# Fitting a nanobody to a Balneolaceae response regulator

The surface this nanobody covers is a patch of helix ends and adjoining loops on a response regulator from Balneolaceae. It mixes acidic side chains, exposed backbone and hydrophobic residues.

Target sequence: MEIFIVEDDRVLQLMLKKMVERLGHHVSGTAINGSEATKEIITSTPDLLLMDIQLKDDIDGIQVVESVKKELDIPVIYITGNSDFKFQERANSFGYIDYLIKPISFETLTKSISKVNGIG

Starting nanobody: DVQLVESGGGSVQAGGSLRLSCAASGKIRSNYTMGWFRQAPGKEREGVAAGSRITGNTYYADSVKGRFTVSLDNAENTVYLQMNSLKPEDTALYYCAAGRPLLLERWLGGNPAYWGQGTQVTVSS

Folding the sequences together gives this model.
């Protein structure tokens, strides 16, 4: 799978990239803010989004997914430090495969990614 | 370098069933949506059904909802169209198509990148 990572913490972004690569997947791109993420995702059409909610600009990860899903039909896994139920309800209104609360383990990411209806 | 090859077309009486299949050869991107369009004589081509290869979502034209089912075999790079309760107005040349993973309603209204040659479906009354 080609996986796009949206995460504003560069250390965590690298850690997620290494986890994804350890699973045998490819990181097709990364972004640290919502406006850049939206443009790159729509252009590159990745197979899966790993999406943080809190990002560097005034556009959060749920807004990115809302904008992307107006154009594309691609799956989302949220990986966030935010356990607020209101954020999860907001995210659910646009659909996601999984909603993971940081910190996450390699095992947790593996299980979550395995829920994607992958095609090879 | 990508080829889409349809099969399963034919003639059937109204109320009958047919199953179309379409196999993709060559390298098609794994998240490309696959689906079906049709064109009746003297009419414009119209979208029939679409299936997402990565999400599993499906979308249907109103004229075929409840009668037609799109399904995918991702291991075989193959999309199917099960057509039940066929009507004479379903008579058309049916095309397989593949393209970017757009929102499926927009995908069916658009112009996907890859097209098959078409297979004829004829429904007699």

Numbering is sequential along each chain and follows no antibody scheme. Each step modifies the incumbent, the best design so far, in its binding loops (CDRs). All structures and effects here are a model's predictions, unverified by experiment.

## 1. p.Leu102Arg

Binder Leu102, in CDR3, only brushes target Glu71, Leu72 and Asp73. The claim is that p.Leu102Arg would impair recognition. True?

Prediction: True, and severely. No reliable binding pose emerges, despite the nearby acids. Leucine may support the loop's shape, since its faint contacts do not explain the loss.

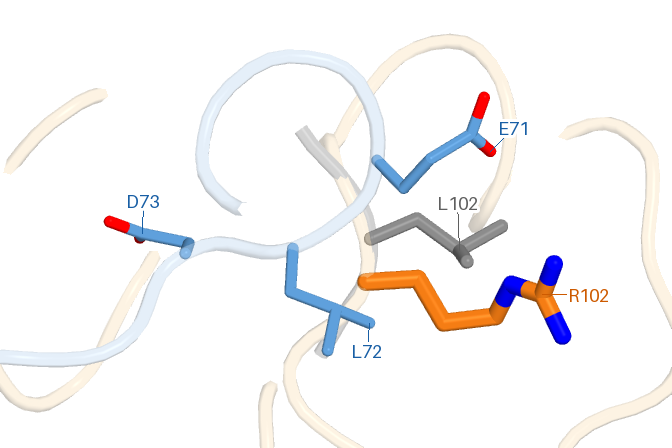
The p.Leu102Arg substitution beside target Glu71, Leu72 and Asp73, with the old side chain gray, the new one orange and target residues blue. Throughout, dashed lines are the polar contacts of just the one model drawn; the text follows the consensus of the predictions, so the two can differ.

## 2. p.Arg29Thr

In CDR1, binder Arg29 hydrogen-bonds to the target's Ser44 and Thr45 backbone and Thr45 side chain. Is p.Arg29Thr worth synthesizing for tighter binding?

Prediction: No, it probably binds far worse. The model cannot place the nanobody with confidence. Threonine is likely too short to replace arginine's bonds.

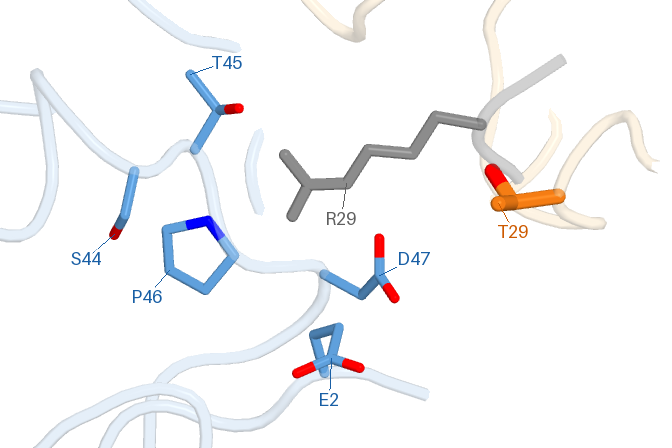
Binder p.Arg29Thr near target Ser44, Thr45 and Asp47.

## 3. p.Pro101Leu

Binder Pro101, in CDR3, rests against target Thr45 and Ile74 and bonds backbone to backbone with Asp73. Imagine changing only p.Pro101Leu. How would affinity compare?

Prediction: Much lower than the incumbent's. The complex becomes uncertain, perhaps because proline's compact ring holds the backbone in position to bond.

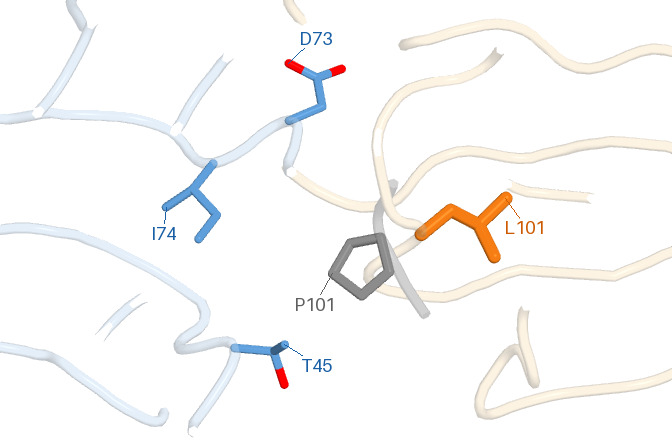
Binder p.Pro101Leu with target Thr45, Asp73 and Ile74.

## 4. p.Arg29Leu and p.Arg100Tyr

Binder Arg29 bonds to target Ser44 and Thr45, while CDR3's Arg100 hydrogen-bonds to the target's Ile42 backbone. Is p.Arg29Leu with p.Arg100Tyr worth pursuing?

Prediction: No, modelled binding is far worse, with no dependable pose. Both substitutions remove good donors for backbone oxygens, so either could be responsible.

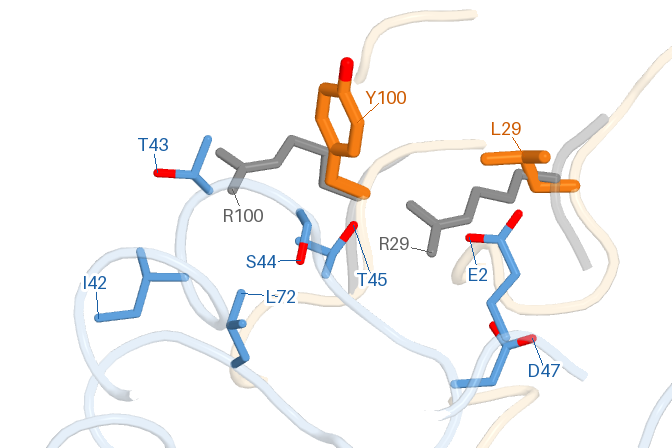
Binder p.Arg29Leu and p.Arg100Tyr, overlaid on the earlier pose, near target Ile42, Ser44 and Thr45.

## 5. p.Arg100Ile

Here p.Arg100Ile alone replaces the binder arginine that reaches target Ile42. Does the variant hold on as well as before?

Prediction: No, its expected grip is much weaker, and its placement is unresolved. Isoleucine's side chain cannot donate a hydrogen bond, a plausible cause. The starting design remains the incumbent.

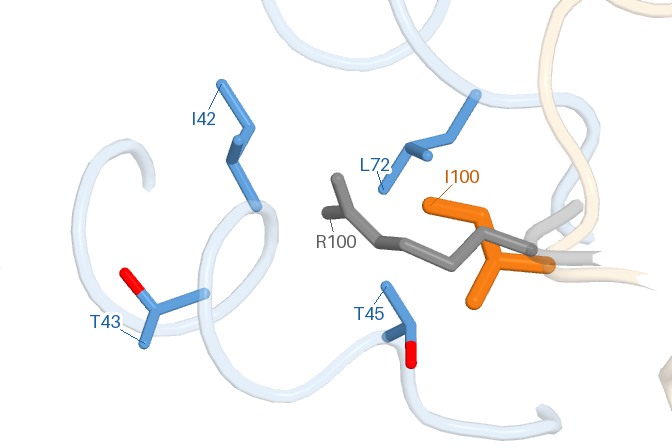
Binder p.Arg100Ile beside target Ile42, Thr43 and Leu72.

## 6. p.Ser30His and p.Arg53Pro

Binder Ser30 (CDR1) lies against target Ile119, and binder Arg53 (CDR2) grazes target Asn117 and Ile119. Together, p.Ser30His and p.Arg53Pro would impair recognition. True?

Prediction: Not true; computed recognition improves, and this variant becomes the incumbent. His30 hydrogen-bonds to target Asp47, while Pro53 skims target Asn117 and Gly118. The new bond or a stiffer CDR2 could help, but their contributions cannot be separated.

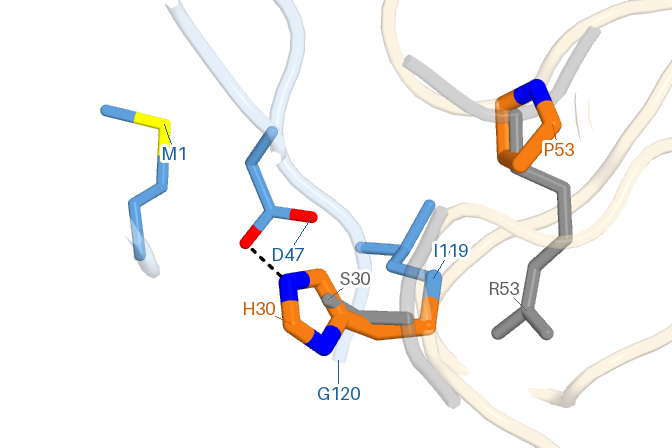
Binder p.Ser30His and p.Arg53Pro with target Met1, Asp47 and Ile119.

## 7. p.Pro101Arg

The incumbent's Pro101 touches target Thr45 and keeps its backbone bond with Asp73. Is p.Pro101Arg worth making for a tighter complex?

Prediction: No, it probably binds much more weakly. No convincing arrangement appears. As with leucine, the likely problem is a larger, more flexible residue replacing the ring.

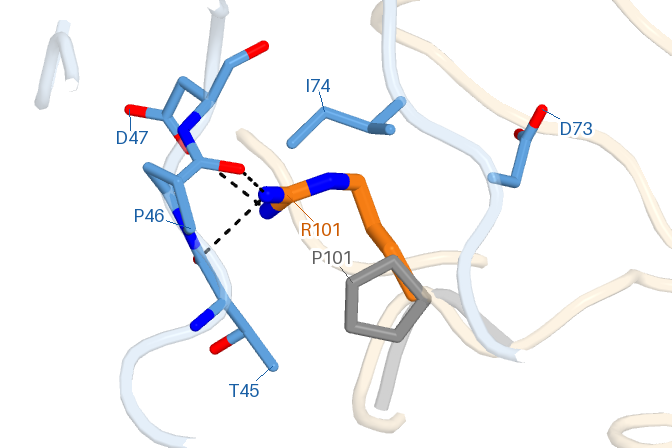
Binder p.Pro101Arg among target Thr45, Asp47 and Asp73.

## 8. p.His30Arg

Binder His30 hydrogen-bonds to target Asp47. Picture the incumbent with just p.His30Arg. Where would its affinity stand?

Prediction: Higher, and the substitution is carried forward. Arg30 lies against target Asp47 without histidine's hydrogen bond. Positive charge near this acid may account for the gain, though the contacts alone do not settle it.

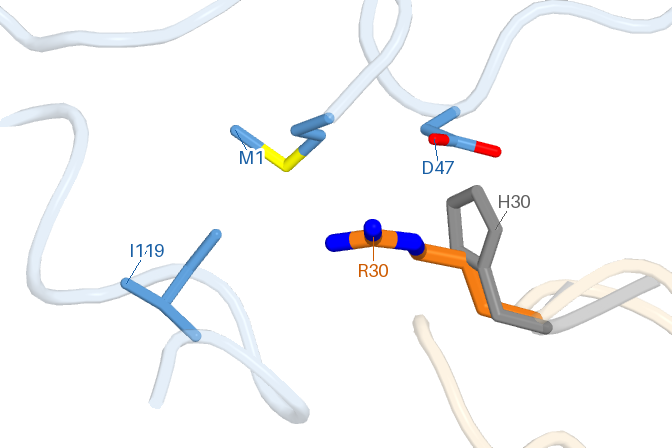
Binder p.His30Arg near target Met1, Asp47 and Ile119.

## 9. p.Arg29Gln

Binder Arg29 now forms a salt bridge with target Asp47, alongside its bonds to Ser44 and Thr45. Does p.Arg29Gln merit pursuing for binding?

Prediction: No, it is expected to bind worse. Gln29 keeps the bonds to target Thr45 but loses Ser44 and the salt bridge, and binder Arg30 loses its contact with Asp47. Neutral glutamine seems to do only part of arginine's job.

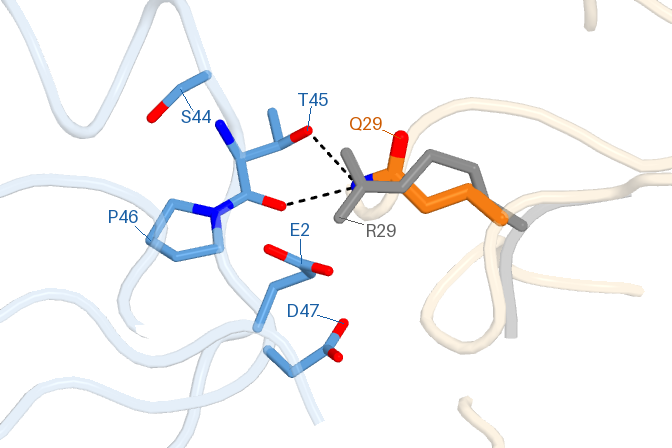
Binder p.Arg29Gln facing target Ser44, Thr45 and Asp47.

## 10. p.Arg29Thr and p.Thr55Met

Binder Thr55, in CDR2, hydrogen-bonds to target Asp73 and nestles against Asp73, Ile74 and Pro75. Binder Arg29 engages target Ser44, Thr45 and Asp47. With p.Arg29Thr and p.Thr55Met, does the nanobody hold on as well?

Prediction: No, far less well, with no credible pose in the model. Threonine at 29 is damaging alone in step 2, so methionine's own effect is unknown.

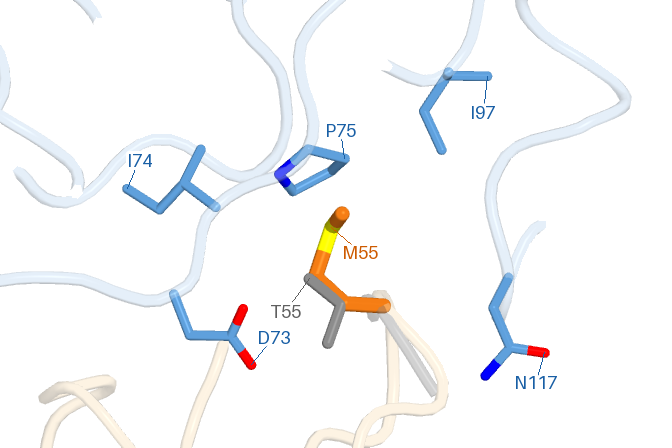
Binder p.Thr55Met, overlaid on the earlier pose, beside target Asp73, Ile74 and Pro75.

## 11. p.Ser52Arg and p.Arg100Trp

Binder Ser52, in CDR2, lightly contacts target Asp73 and Asn117, and binder Arg100 bonds to the target's Ile42 backbone. Combining p.Ser52Arg and p.Arg100Trp would impair recognition. True?

Prediction: True, modelled recognition falls sharply and the docking is uncertain. Losing Arg100 may be enough, as in step 5, though crowding at 52 could contribute.

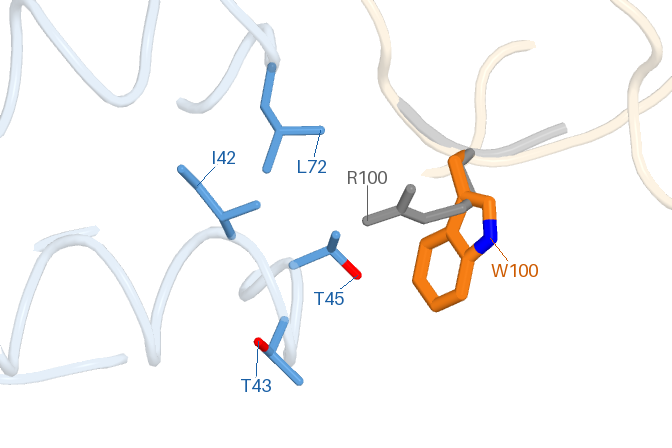
Binder p.Arg100Trp near target Ile42, Thr43 and Leu72.

## 12. p.Ser52Ala and p.Pro101Phe

Binder Ser52 hardly meets the target, whereas Pro101 contacts target Thr45 and the Asp73 backbone. Is p.Ser52Ala with p.Pro101Phe worth synthesizing for stronger binding?

Prediction: No, it probably binds far worse. No clear binding mode remains. The earlier proline replacements cast suspicion on phenylalanine, although alanine is not tested alone.

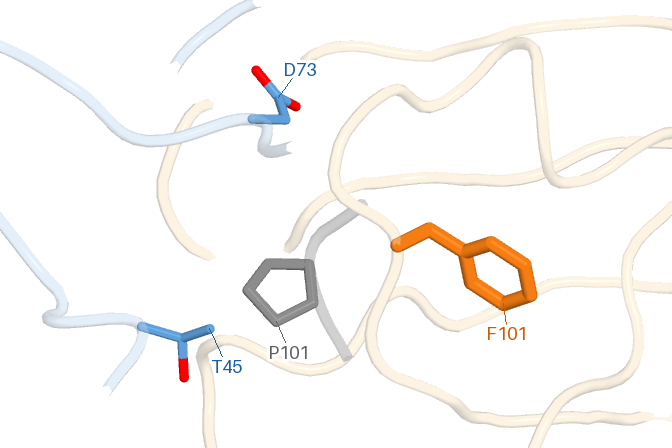
Binder p.Pro101Phe, overlaid on the earlier pose, with target Thr45 and Asp73.

## 13. p.Arg106Lys

Binder Arg106, in CDR3, makes a salt bridge with target Glu71. Suppose p.Arg106Lys is the only difference. How would affinity compare?

Prediction: Higher, making this the new incumbent. Lys106 keeps the bridge and restores a hydrogen bond to the target's Lys70 backbone, which arginine makes in the starting design. Lysine's smaller charged tip may fit these partners more easily.

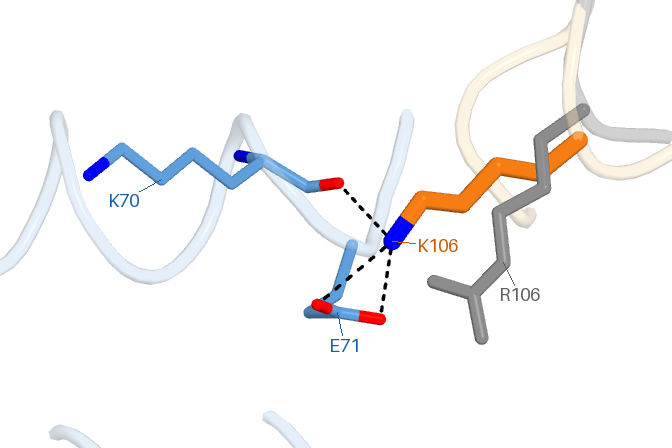
Binder p.Arg106Lys beside target Lys70 and Glu71.

## 14. p.Pro53Ser and p.Lys106Glu

Binder Pro53 now has no consistent target contact, while Lys106 engages target Lys70 and Glu71. Is p.Pro53Ser with p.Lys106Glu worth following up?

Prediction: No, computed binding is much poorer, without a trustworthy pose. Glutamate probably repels target Glu71, though serine might also loosen CDR2.

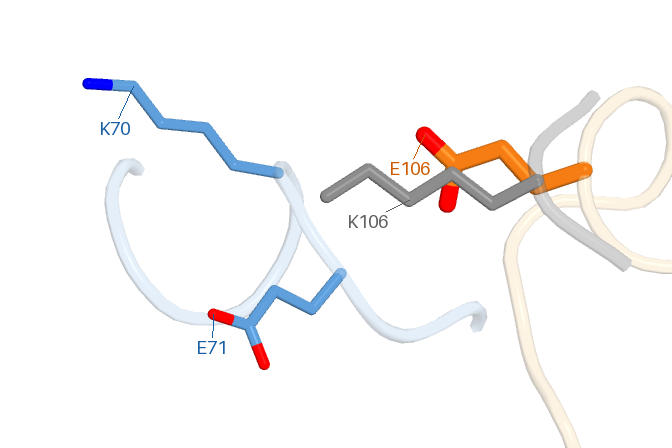
Binder p.Lys106Glu beside target Lys70 and Glu71.

## 15. p.Pro101Arg and p.Leu102Arg

Binder Pro101 contacts target Thr45, Asp73 and Ile74, and neighbouring Leu102 grazes target Glu71 through Asp73. Is the hold as good after p.Pro101Arg and p.Leu102Arg?

Prediction: No, it is expected to be far weaker. The model finds no assured placement. Each substitution is harmful alone, and pairing them offers no rescue, plausibly because CDR3 loses its shape.

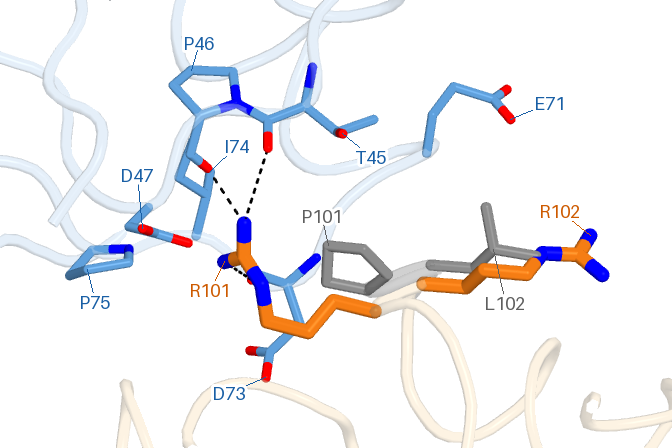
Binder p.Pro101Arg and p.Leu102Arg among target Thr45, Glu71, Asp73 and Ile74.

## 16. p.Arg29Leu

Binder Arg29 still bonds to target Ser44 and Thr45 and pairs with Asp47. On its own, p.Arg29Leu would impair recognition. True?

Prediction: True, by a wide margin, so the incumbent stays. Leu29 finds no lasting partner, and binder Pro101 loses contact with target Ile74. A nonpolar side chain apparently cannot replace this polar anchor.

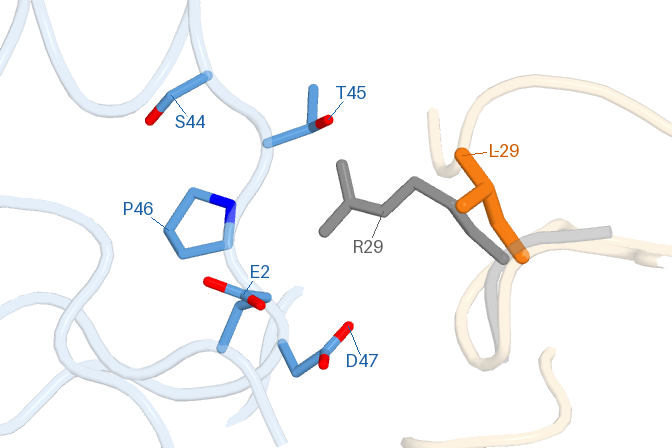
Binder p.Arg29Leu near target Ser44, Thr45 and Asp47.

## What this target wants

The best design is that of step 13, carrying p.Ser30Arg, p.Arg53Pro and p.Arg106Lys. It is predicted to be far better than the start, with moderate confidence in its interface.

Final nanobody: DVQLVESGGGSVQAGGSLRLSCAASGKIRRNYTMGWFRQAPGKEREGVAAGSPITGNTYYADSVKGRFTVSLDNAENTVYLQMNSLKPEDTALYYCAAGRPLLLEKWLGGNPAYWGQGTQVTVSS

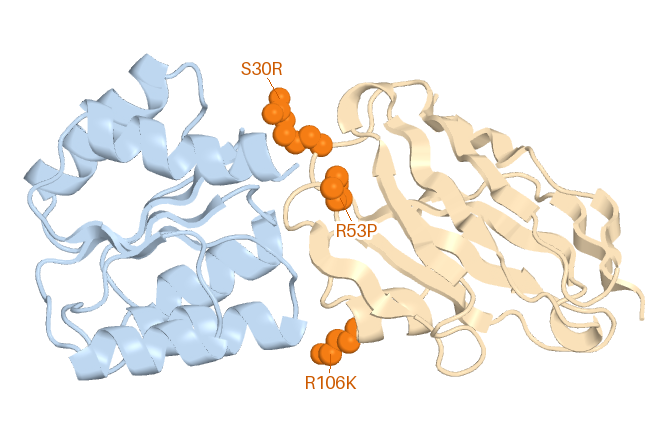
The final complex, with the target pale blue, the binder pale orange and side chains that differ from the start as orange spheres.

The predictions favor long, positive hydrogen-bond donors facing the target's acids and exposed backbone. Binder Arg29 serves target Ser44, Thr45 and Asp47, and binder Arg100 reaches target Ile42. Arginine is preferred to histidine at binder position 30, beside target Met1 and Asp47, and lysine to arginine at 106, beside target Lys70 and Glu71. They also favor keeping the binder's compact Pro101 and hydrophobic Leu102. Its Pro53 is retained, but never assessed alone.

Other binder contacts lack individual tests: Asn31 bonds around target Asp47, Thr55 and Asn57 to target Asp73, and Leu103 to the target's Glu71 backbone, while Ile54 covers target Pro75 and Val116.

The predictions argue against shorter neutral residues at binder position 29, hydrophobic or aromatic ones at 100, larger ones at 101 and probably an acid at 106. Positive charge appears to help only where it fits, since arginine at 101 or 102 is strongly disfavored even with target acids close by.